Interviewer: The most distinctive residue at this site is a helical aspartate that pairs with two arginines of the starting nanobody. It belongs to DNA polymerase III subunit beta from Chromatiaceae.

The target, possibly a single domain, is: MGAAMTPDSLTLDAARRFLDTVASLYPFRQAWLFGSRARGDARPDSDLDIALLLKGPRGAFIPAKLALDDLAYDVLLETGIHIQPLPLWQDDWDLPETFPNPALIAAIRREGVPL

The starting nanobody is: EVQLVESGGGLVQPGGSLRLSCAASGRTSGLRRMAWFRQAPGQEREFVAGILVRVGVTLYADSVRGRFTNSRDNSKNTLYLQMNSLRAEDTAVYYCAARTLAKSGNLTNENAWEYWGQGTLVTVSS

Modelled complex:
């Protein structure tokens, strides 16, 4: 359906809007597309999974996730694309055993498409 | 239409504290975002603190993080800015801003905001 590692222009526009909104409020070192859209097996209505490696010391996950979801909702209303953001900090990336789902970190390392 | 009225500004010595209030009135049920901005003479208006109203998460400019606390009270129509450890560079007119529109974009830009108060002056001086 979609080409592996090459999201369509509507998907890239939604990702850009989201990342521009986020950058000044939650500065990040890197963002990746992951999940079915990164693998190239997404359906047209699949969520757009975006991992964000946030700068600074490890913060509280739940407030960050709530804020990112709330910002993504504005993009959903503008574009029809539902973004599922995942906040990560350097320790999650370097020491995945401390993350609740270490296999998810491994998948992002293996299959993630830099944004 | 939303109206915003700031209060609580004044003269304070360095190291002191002030609490600003922003009372929102009018069609407030649709508020999605509120913020404090400030403007010193000869400077552009700069973002100080914000709140994502629906989820209650607060956001801060780096220059005030750890010193200022942004909150809404139980009435949900009043935004507060508790300012501690004030410095001379915090001297500015402080503005409350709000938006109802669900729109992406950089929330630290003043152009992202629909409604503005008239401002309250904070002077930090010996």
């Amino acid at each position: 359906m979609g080409a592996a590692m090459t999201p369509d222009s509507l998907t890239l526009d939604a990702a850009r809007r989201f990342l521009d909104t986020v950058a000044s409020l939650y500065p990040f070192r890197q963002a990746w597309l992951f999940g079915s859209r990164a693998r190239g097996d997404a359906r047209p209505d699949s969520d757009l999974d975006i991992a964000l490696l946030l700068k600074g010391p490890r913060g509280a996950f739940i407030p960050a996730k709530l804020a990112l979801d709330d910002l993504a909702y504005d993009v959903l209303l503008e574009t029809g694309i539902h973004i599922q953001p995942l906040p990560l900090w350097q320790d999650d990336w370097d020491l995945p055993e401390t993350f609740p789902n270490p296999a998810l970190i491994a998948a992002i390392r293996r299959e993630g498409v830099p944004l | 239409e939303v109206q915003l009225v700031e209060s609580g500004g004044g003269l304070v010595q360095p190291g002191g504290s002030l609490r600003l209030s922003c009372a929102a009135s009018g069609r407030t049920s649709g508020l999605r975002r509120m913020a404090w901005f400030r403007q010193a003479p000869g400077q552009e208006r700069e973002f100080v603190a914000g709140i994502l109203v629906r989820v209650g998460v607060t956001l801060y400019a780096d220059s005030v993080r750890g010193r200022f606390t942004n909150s809404r009270d139980n009435s949900k129509n009043t935004l507060y800015l508790q300012m501690n450890s004030l410095r001379a560079e915090d001297t500015a007119v402080y503005y409350c801003a709000a938006r109802t529109l669900a729109k992406s974009g950089n929330l630290t830009n003043e152009n992202a905001w629909e409604y503005w108060g008239q401002g309250t002056l904070v002077t930090v001086s010996s």

Numbering is sequential along each chain, not by antibody convention. How do they meet?

Designer: All structures here are predicted, and all outcomes are computed from their interfaces rather than measured. That aspartate is Asp74, held by the binder's CDR1 loop along with nearby Asp70. CDR2 covers a nonpolar patch around target Leu25, Ala67 and Leu71, while CDR3 reaches target Arg17, Thr21, Ser24 and Glu78.

Interviewer: The first step edits the binder with V55T and G105P. Val55 rests against target Asp70, and Gly105's backbone hydrogen-bonds to target Thr21. What happens?

Designer: The variant scores far below the starting baseline, with no reliable pose. Proline restricts the backbone and lacks an amide hydrogen, which may disrupt the Thr21 bond.

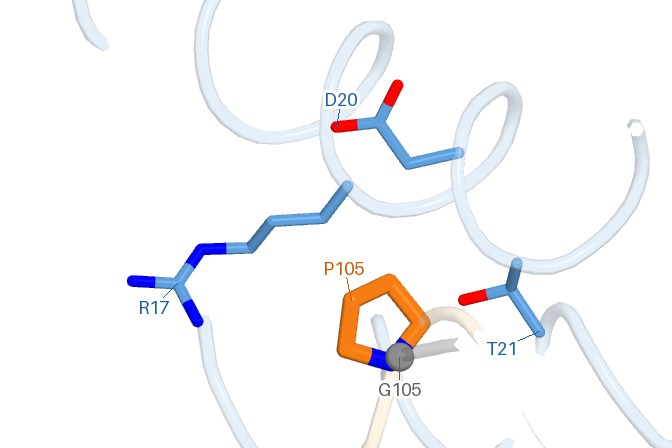
G105P overlaid on the earlier pose, with the old residue gray, the new one orange, and target Arg17, Asp20 and Thr21 blue. Only one of the repeated predictions is pictured each time, with dashes for its possible hydrogen bonds; the description keeps to bonds found in a majority of the models.

Interviewer: What about R54K, G105F and N106F? Arg54 grazes target Asp70, while Gly105 and Asn106 hydrogen-bond to target Thr21 and Ser24.

Designer: They are predicted to be strongly deleterious. No dependable pose emerges; adjacent phenylalanines may be too bulky for this stretch.

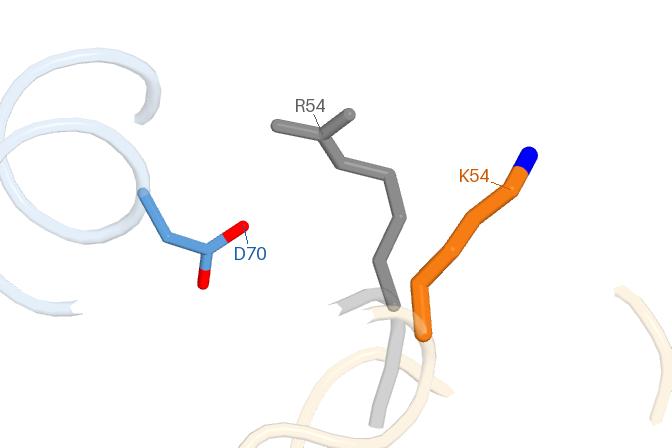
R54K overlaid on the earlier pose, beside target Asp70.

Interviewer: And A102F, S104R and G105Y? Ala102 touches target Leu77, Ser104 meets Arg17 and hydrogen-bonds to Glu78, and Gly105 bonds to Thr21.

Designer: The calculation heavily disfavors them and cannot place the binder confidently. Enlarging three small residues probably crowds CDR3, and target Arg17 could repel the new arginine.

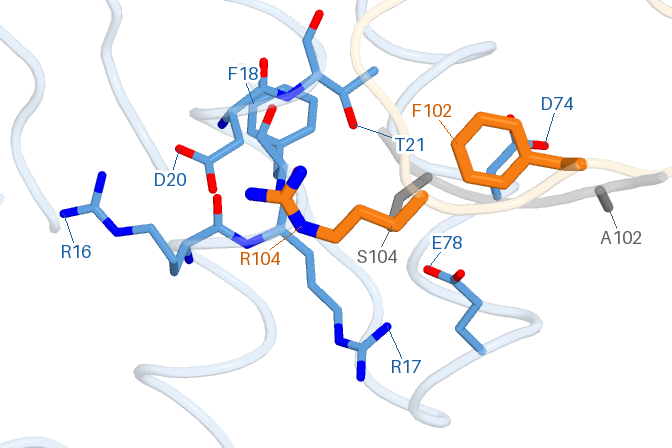
S104R and A102F overlaid on the earlier pose, near target Arg17, Thr21, Asp74 and Glu78.

Interviewer: How do R33M and L52G fare? Arg33 forms salt bridges with target Asp70 and Asp74, and Leu52 lies against Ala67, Asp70 and Leu71.

Designer: The modelled interface deteriorates sharply, leaving no trustworthy pose. Methionine removes a complementary charge and glycine removes nonpolar bulk, so either could be responsible.

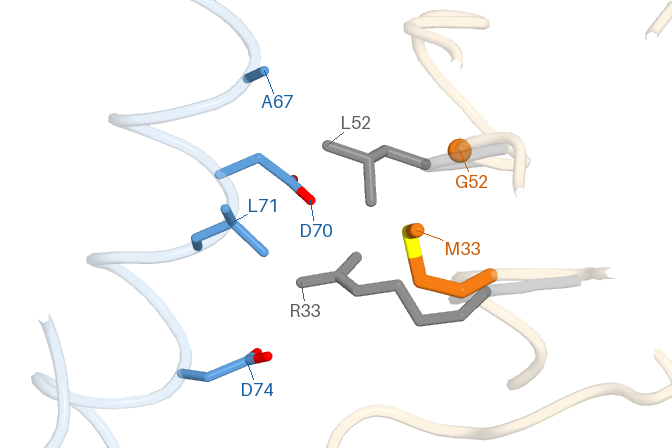
R33M and L52G overlaid on the earlier pose, with target Ala67, Asp70, Leu71 and Asp74.

Interviewer: Next come L31I, T108R and N109S. Thr108 brushes target Ser24 and Leu25, while the others make no consistent contact.

Designer: This step is predicted to be roughly neutral, so the baseline stays. Arg108 hydrogen-bonds to target Ser24's backbone, and binder Val55 and Leu107 gain contacts. However, binder Arg33 and Asn106 lose hydrogen bonds, so gains and losses may cancel.

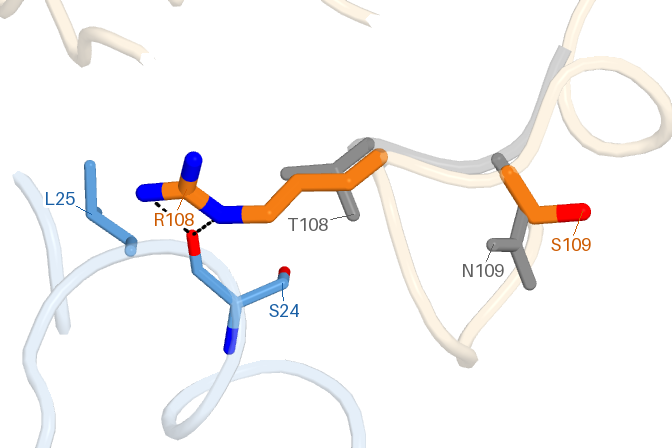
T108R and N109S with target Ser24 and Leu25.

Interviewer: What of R32S, V55L and L107I? Arg32 pairs with target Asp74, Val55 touches Asp70, and Leu107 touches Leu25.

Designer: The variant is predicted to bind far worse, and its placement is uncertain. The missing salt bridge is a plausible cause, though the reshaped nonpolar residues could contribute.

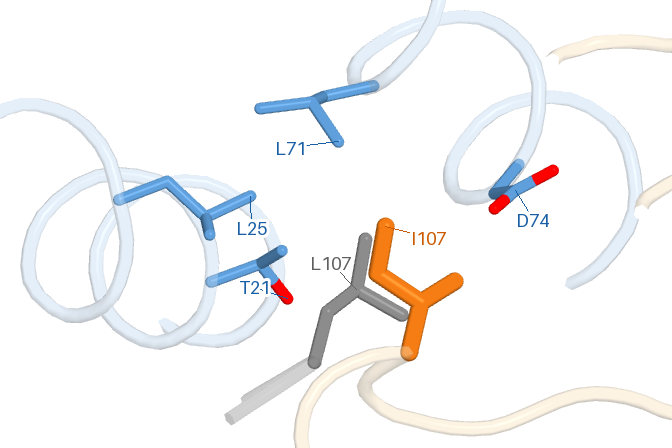
L107I with target Thr21, Leu25, Leu71 and Asp74.

Interviewer: R32I and L52V change that same partner of target Asp74, plus the leucine over Ala67, Asp70 and Leu71. The result?

Designer: They score far below the baseline, without a settled pose. Isoleucine cannot form a salt bridge, and valine may be too short to reach the helix.

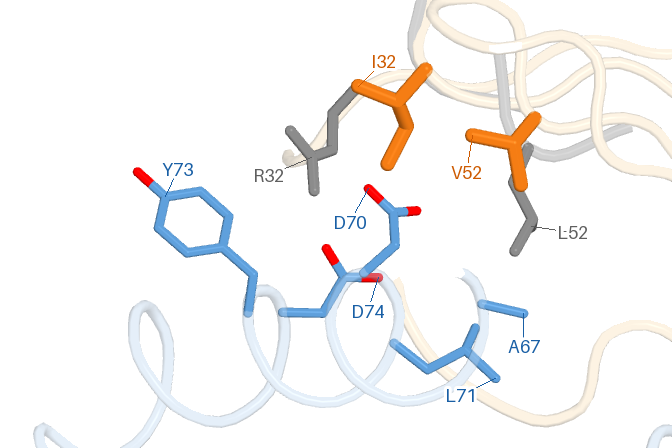
L52V and R32I overlaid on the earlier pose, near target Ala67, Asp70, Leu71 and Asp74.

Interviewer: And S104Y, G105L and L107Y? Ser104 contacts target Arg17 and Glu78, Gly105 contacts Thr21, and Leu107 contacts Leu25.

Designer: These are strongly disfavored by the calculation. There is no credible pose to inspect, but a loop lying so close probably lacks room for all that bulk.

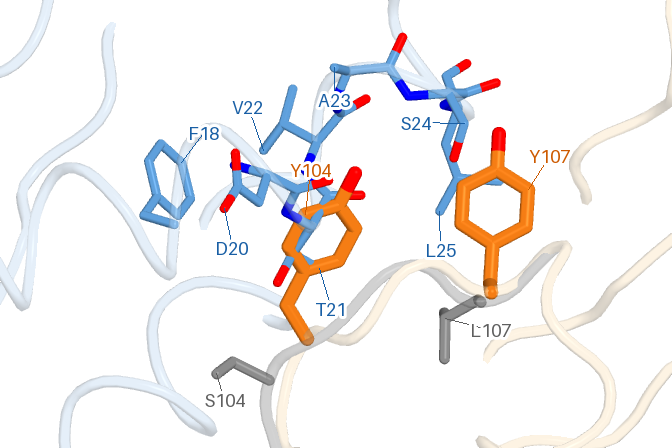
S104Y and L107Y overlaid on the earlier pose, near target Thr21, Ser24 and Leu25.

Interviewer: Now L52Q, V55L and S104D. Leu52 and Val55 lean on the target helix around Asp70, and Ser104 bonds to Glu78.

Designer: The modelled interface deteriorates greatly, and no clear pose remains. Aspartate may repel target Glu78, while glutamine brings a polar group to a largely nonpolar patch.

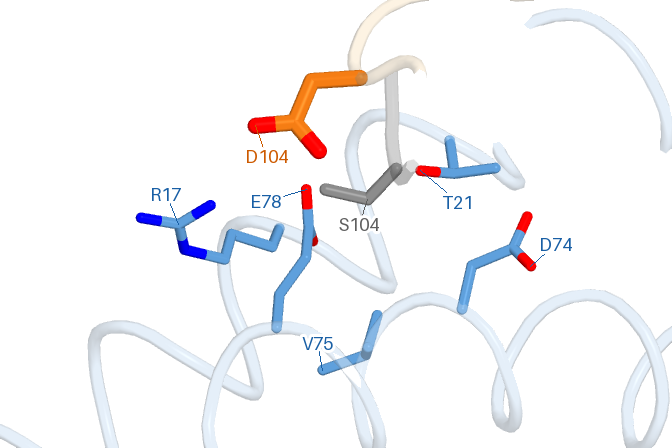
S104D overlaid on the earlier pose, near target Arg17, Asp74 and Glu78.

Interviewer: What do A102D and G105P do, where the old residues meet target Leu77 and Thr21?

Designer: They are predicted to be highly deleterious, with the pose unresolved. Besides proline's backbone constraint, a negative charge near target Leu77 and Asp74 is probably unwelcome.

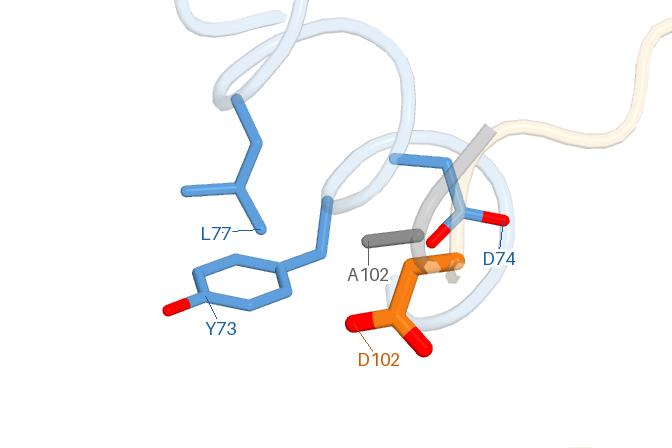
A102D overlaid on the earlier pose, with target Tyr73, Asp74 and Leu77.

Interviewer: Consider R33K, L59Y and S104Y. Arg33 bridges target Asp70 and Asp74, Leu59 touches Leu25 and Tyr26, and Ser104 meets Arg17 and Glu78.

Designer: This variant scores below the baseline. Lys33 keeps only target Asp74, and Tyr59 only Leu25. Tyr104 lies against Arg17 and Glu78 without serine's hydrogen bonds. Those losses apparently outweigh new contacts from binder Leu52 and Leu107. Arginine's broad charged group may span two aspartates more easily than lysine's tip.

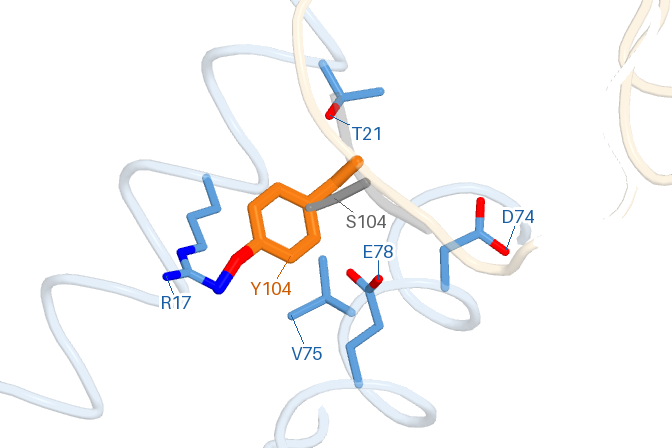
S104Y near target Arg17, Thr21 and Glu78.

Interviewer: How about L52V with T108N? Leu52 covers target Ala67, Asp70 and Leu71, while Thr108 skims Ser24 and Leu25.

Designer: The pair is predicted to bind much worse and yields no reliable pose. Since Thr108 makes so little contact, the shortened leucine is the likelier cause, though it is not isolated.

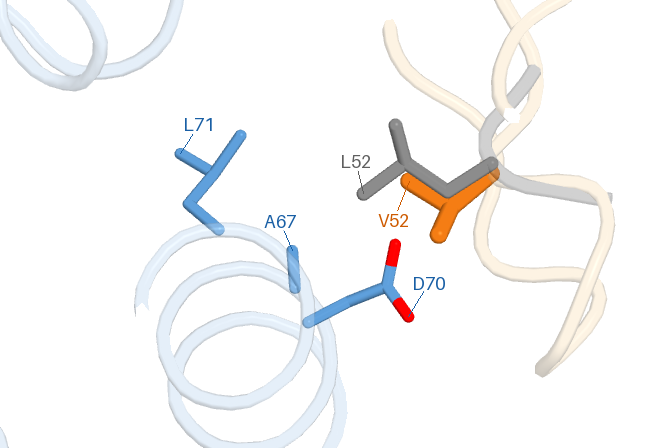
L52V with target Ala67, Asp70 and Leu71.

Interviewer: And R54K with S104G? Arg54 hardly reaches target Asp70, while Ser104 touches Arg17 and bonds to Glu78.

Designer: They score far below the baseline, which is still the starting design. The pose is uncertain. Glycine removes serine's hydroxyl and may loosen the loop, so smallness alone seems insufficient.

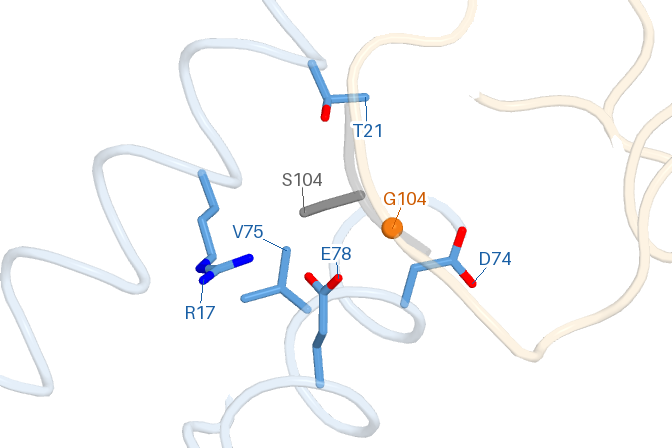
S104G near target Arg17, Thr21 and Glu78.

Interviewer: Next are V57T, T100S and A112Y. Val57 touches target Ala67, and the others have no lasting contact.

Designer: The modelled interface improves, and all three edits enter the baseline. Thr57 touches target Leu25 as well as Ala67, Tyr112 grazes Asp74, and binder Val55 gains Leu66. Binder Leu52, Leu59 and Asn106 lose contacts, however. Threonine's valine-like shape may let CDR2 settle differently, but the contacts don't clearly explain the gain.

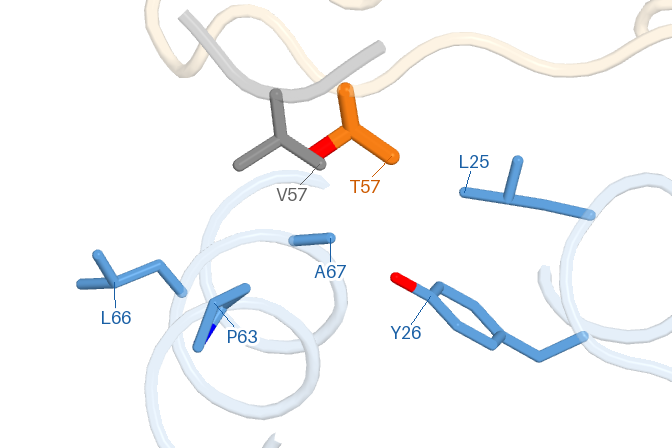
V57T near target Leu25, Leu66 and Ala67.

Interviewer: From there, what about T57F, K103Y and G105L? Thr57 meets target Leu25 and Ala67, Lys103 brushes Asp74 and Glu78, and Gly105 bonds to Thr21.

Designer: The calculation strongly disfavors them and finds no convincing pose. Larger side chains at binder positions 57 and 105 may push the loops away.

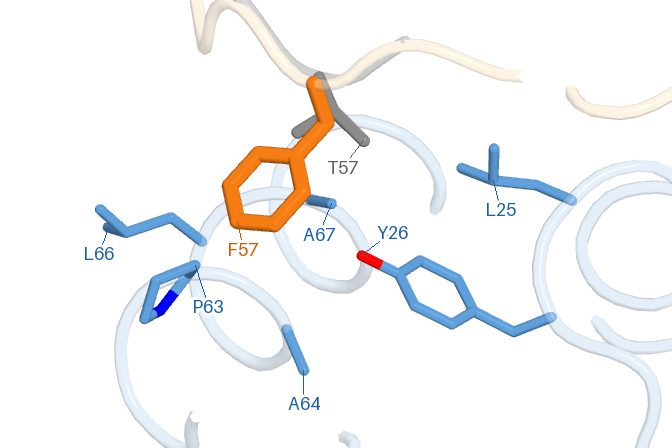
T57F overlaid on the earlier pose, near target Leu25, Tyr26 and Ala67.

Interviewer: And L52V with L107P? Leu52 now rests on target Ala67 and Leu71, while Leu107 lightly touches Thr21 and Ser24.

Designer: This step is predicted to be severely deleterious, with no dependable placement. Valine may again fall short, and proline could distort CDR3.

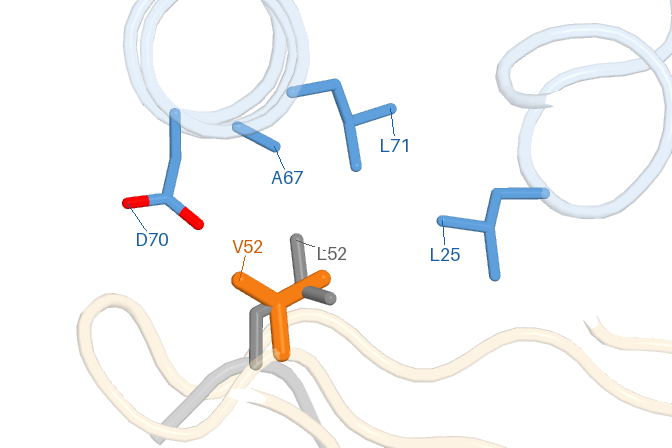
L52V with target Leu25, Ala67, Asp70 and Leu71.

Interviewer: What about T108R and W113Y? Neither old residue consistently contacts the target in this baseline.

Designer: They are predicted to be beneficial, and both are carried forward. Arg108 hydrogen-bonds to target Ser24's backbone, while binder Leu107 gains packing against Thr21 and a backbone bond to Ser24. Tyr113 makes no stable contact. Arginine may anchor the loop, but T108R also appears in the neutral step, so its companions or the background probably matter.

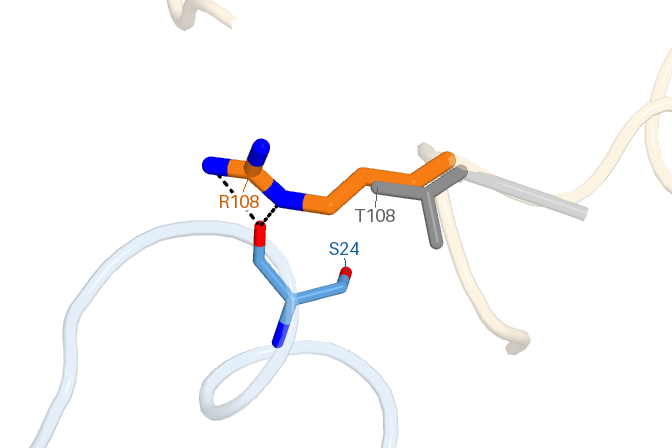
T108R with target Ser24.

Interviewer: Then S100V and R108Q? Ser100 has no regular target contact, and Arg108 bonds to target Ser24's backbone.

Designer: The variant scores far below the baseline and is dropped. The pose changes, and neither new residue holds the target. Losing arginine's bond may matter, or valine may reshape CDR3 from within.

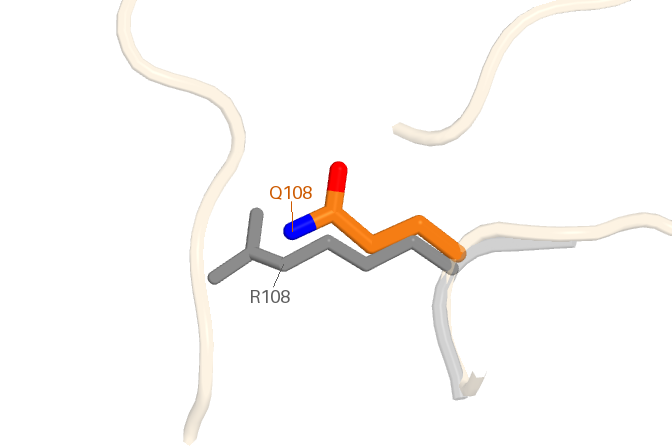
R108Q with the old binder overlaid on the new pose and no target residue near enough to draw.

Interviewer: Which design is best overall?

Designer: The one carrying V57T, T100S, T108R, A112Y and W113Y. It is predicted to bind far better than the start, with a confidently modelled interface.

Its sequence is: EVQLVESGGGLVQPGGSLRLSCAASGRTSGLRRMAWFRQAPGQEREFVAGILVRVGTTLYADSVRGRFTNSRDNSKNTLYLQMNSLRAEDTAVYYCAARSLAKSGNLRNENYYEYWGQGTLVTVSS

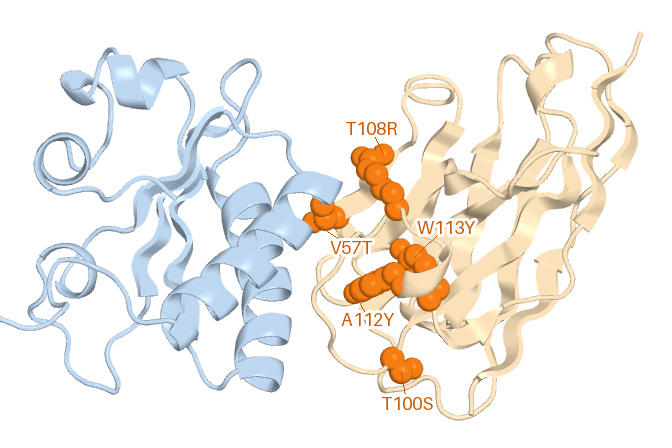
The final complex, with the target pale blue, the binder pale orange, and side chains that differ from the start as orange spheres.

Interviewer: So what does this target want from a binder?

Designer: Every step combines edits, so individual preferences are inferences. The predictions favor arginines at binder positions 32 and 33, facing target Asp74, with Arg33 also reaching Asp70. In CDR2 they favor a full-length Leu52 over target Ala67 and Leu71, compact Val55 and Thr57 beside it, and Leu59 against target Leu25.

In CDR3 they favor small residues close to the helices: Ala102 by target Leu77, Ser104 bonding to Glu78, and Gly105 bonding to Thr21. Binder Leu107 and Arg108 then hold target Ser24.

They disfavor combinations that remove the CDR1 charges, shorten Leu52, replace Ser104, or put bulk, proline or negative charge into the close-fitting stretch of CDR3.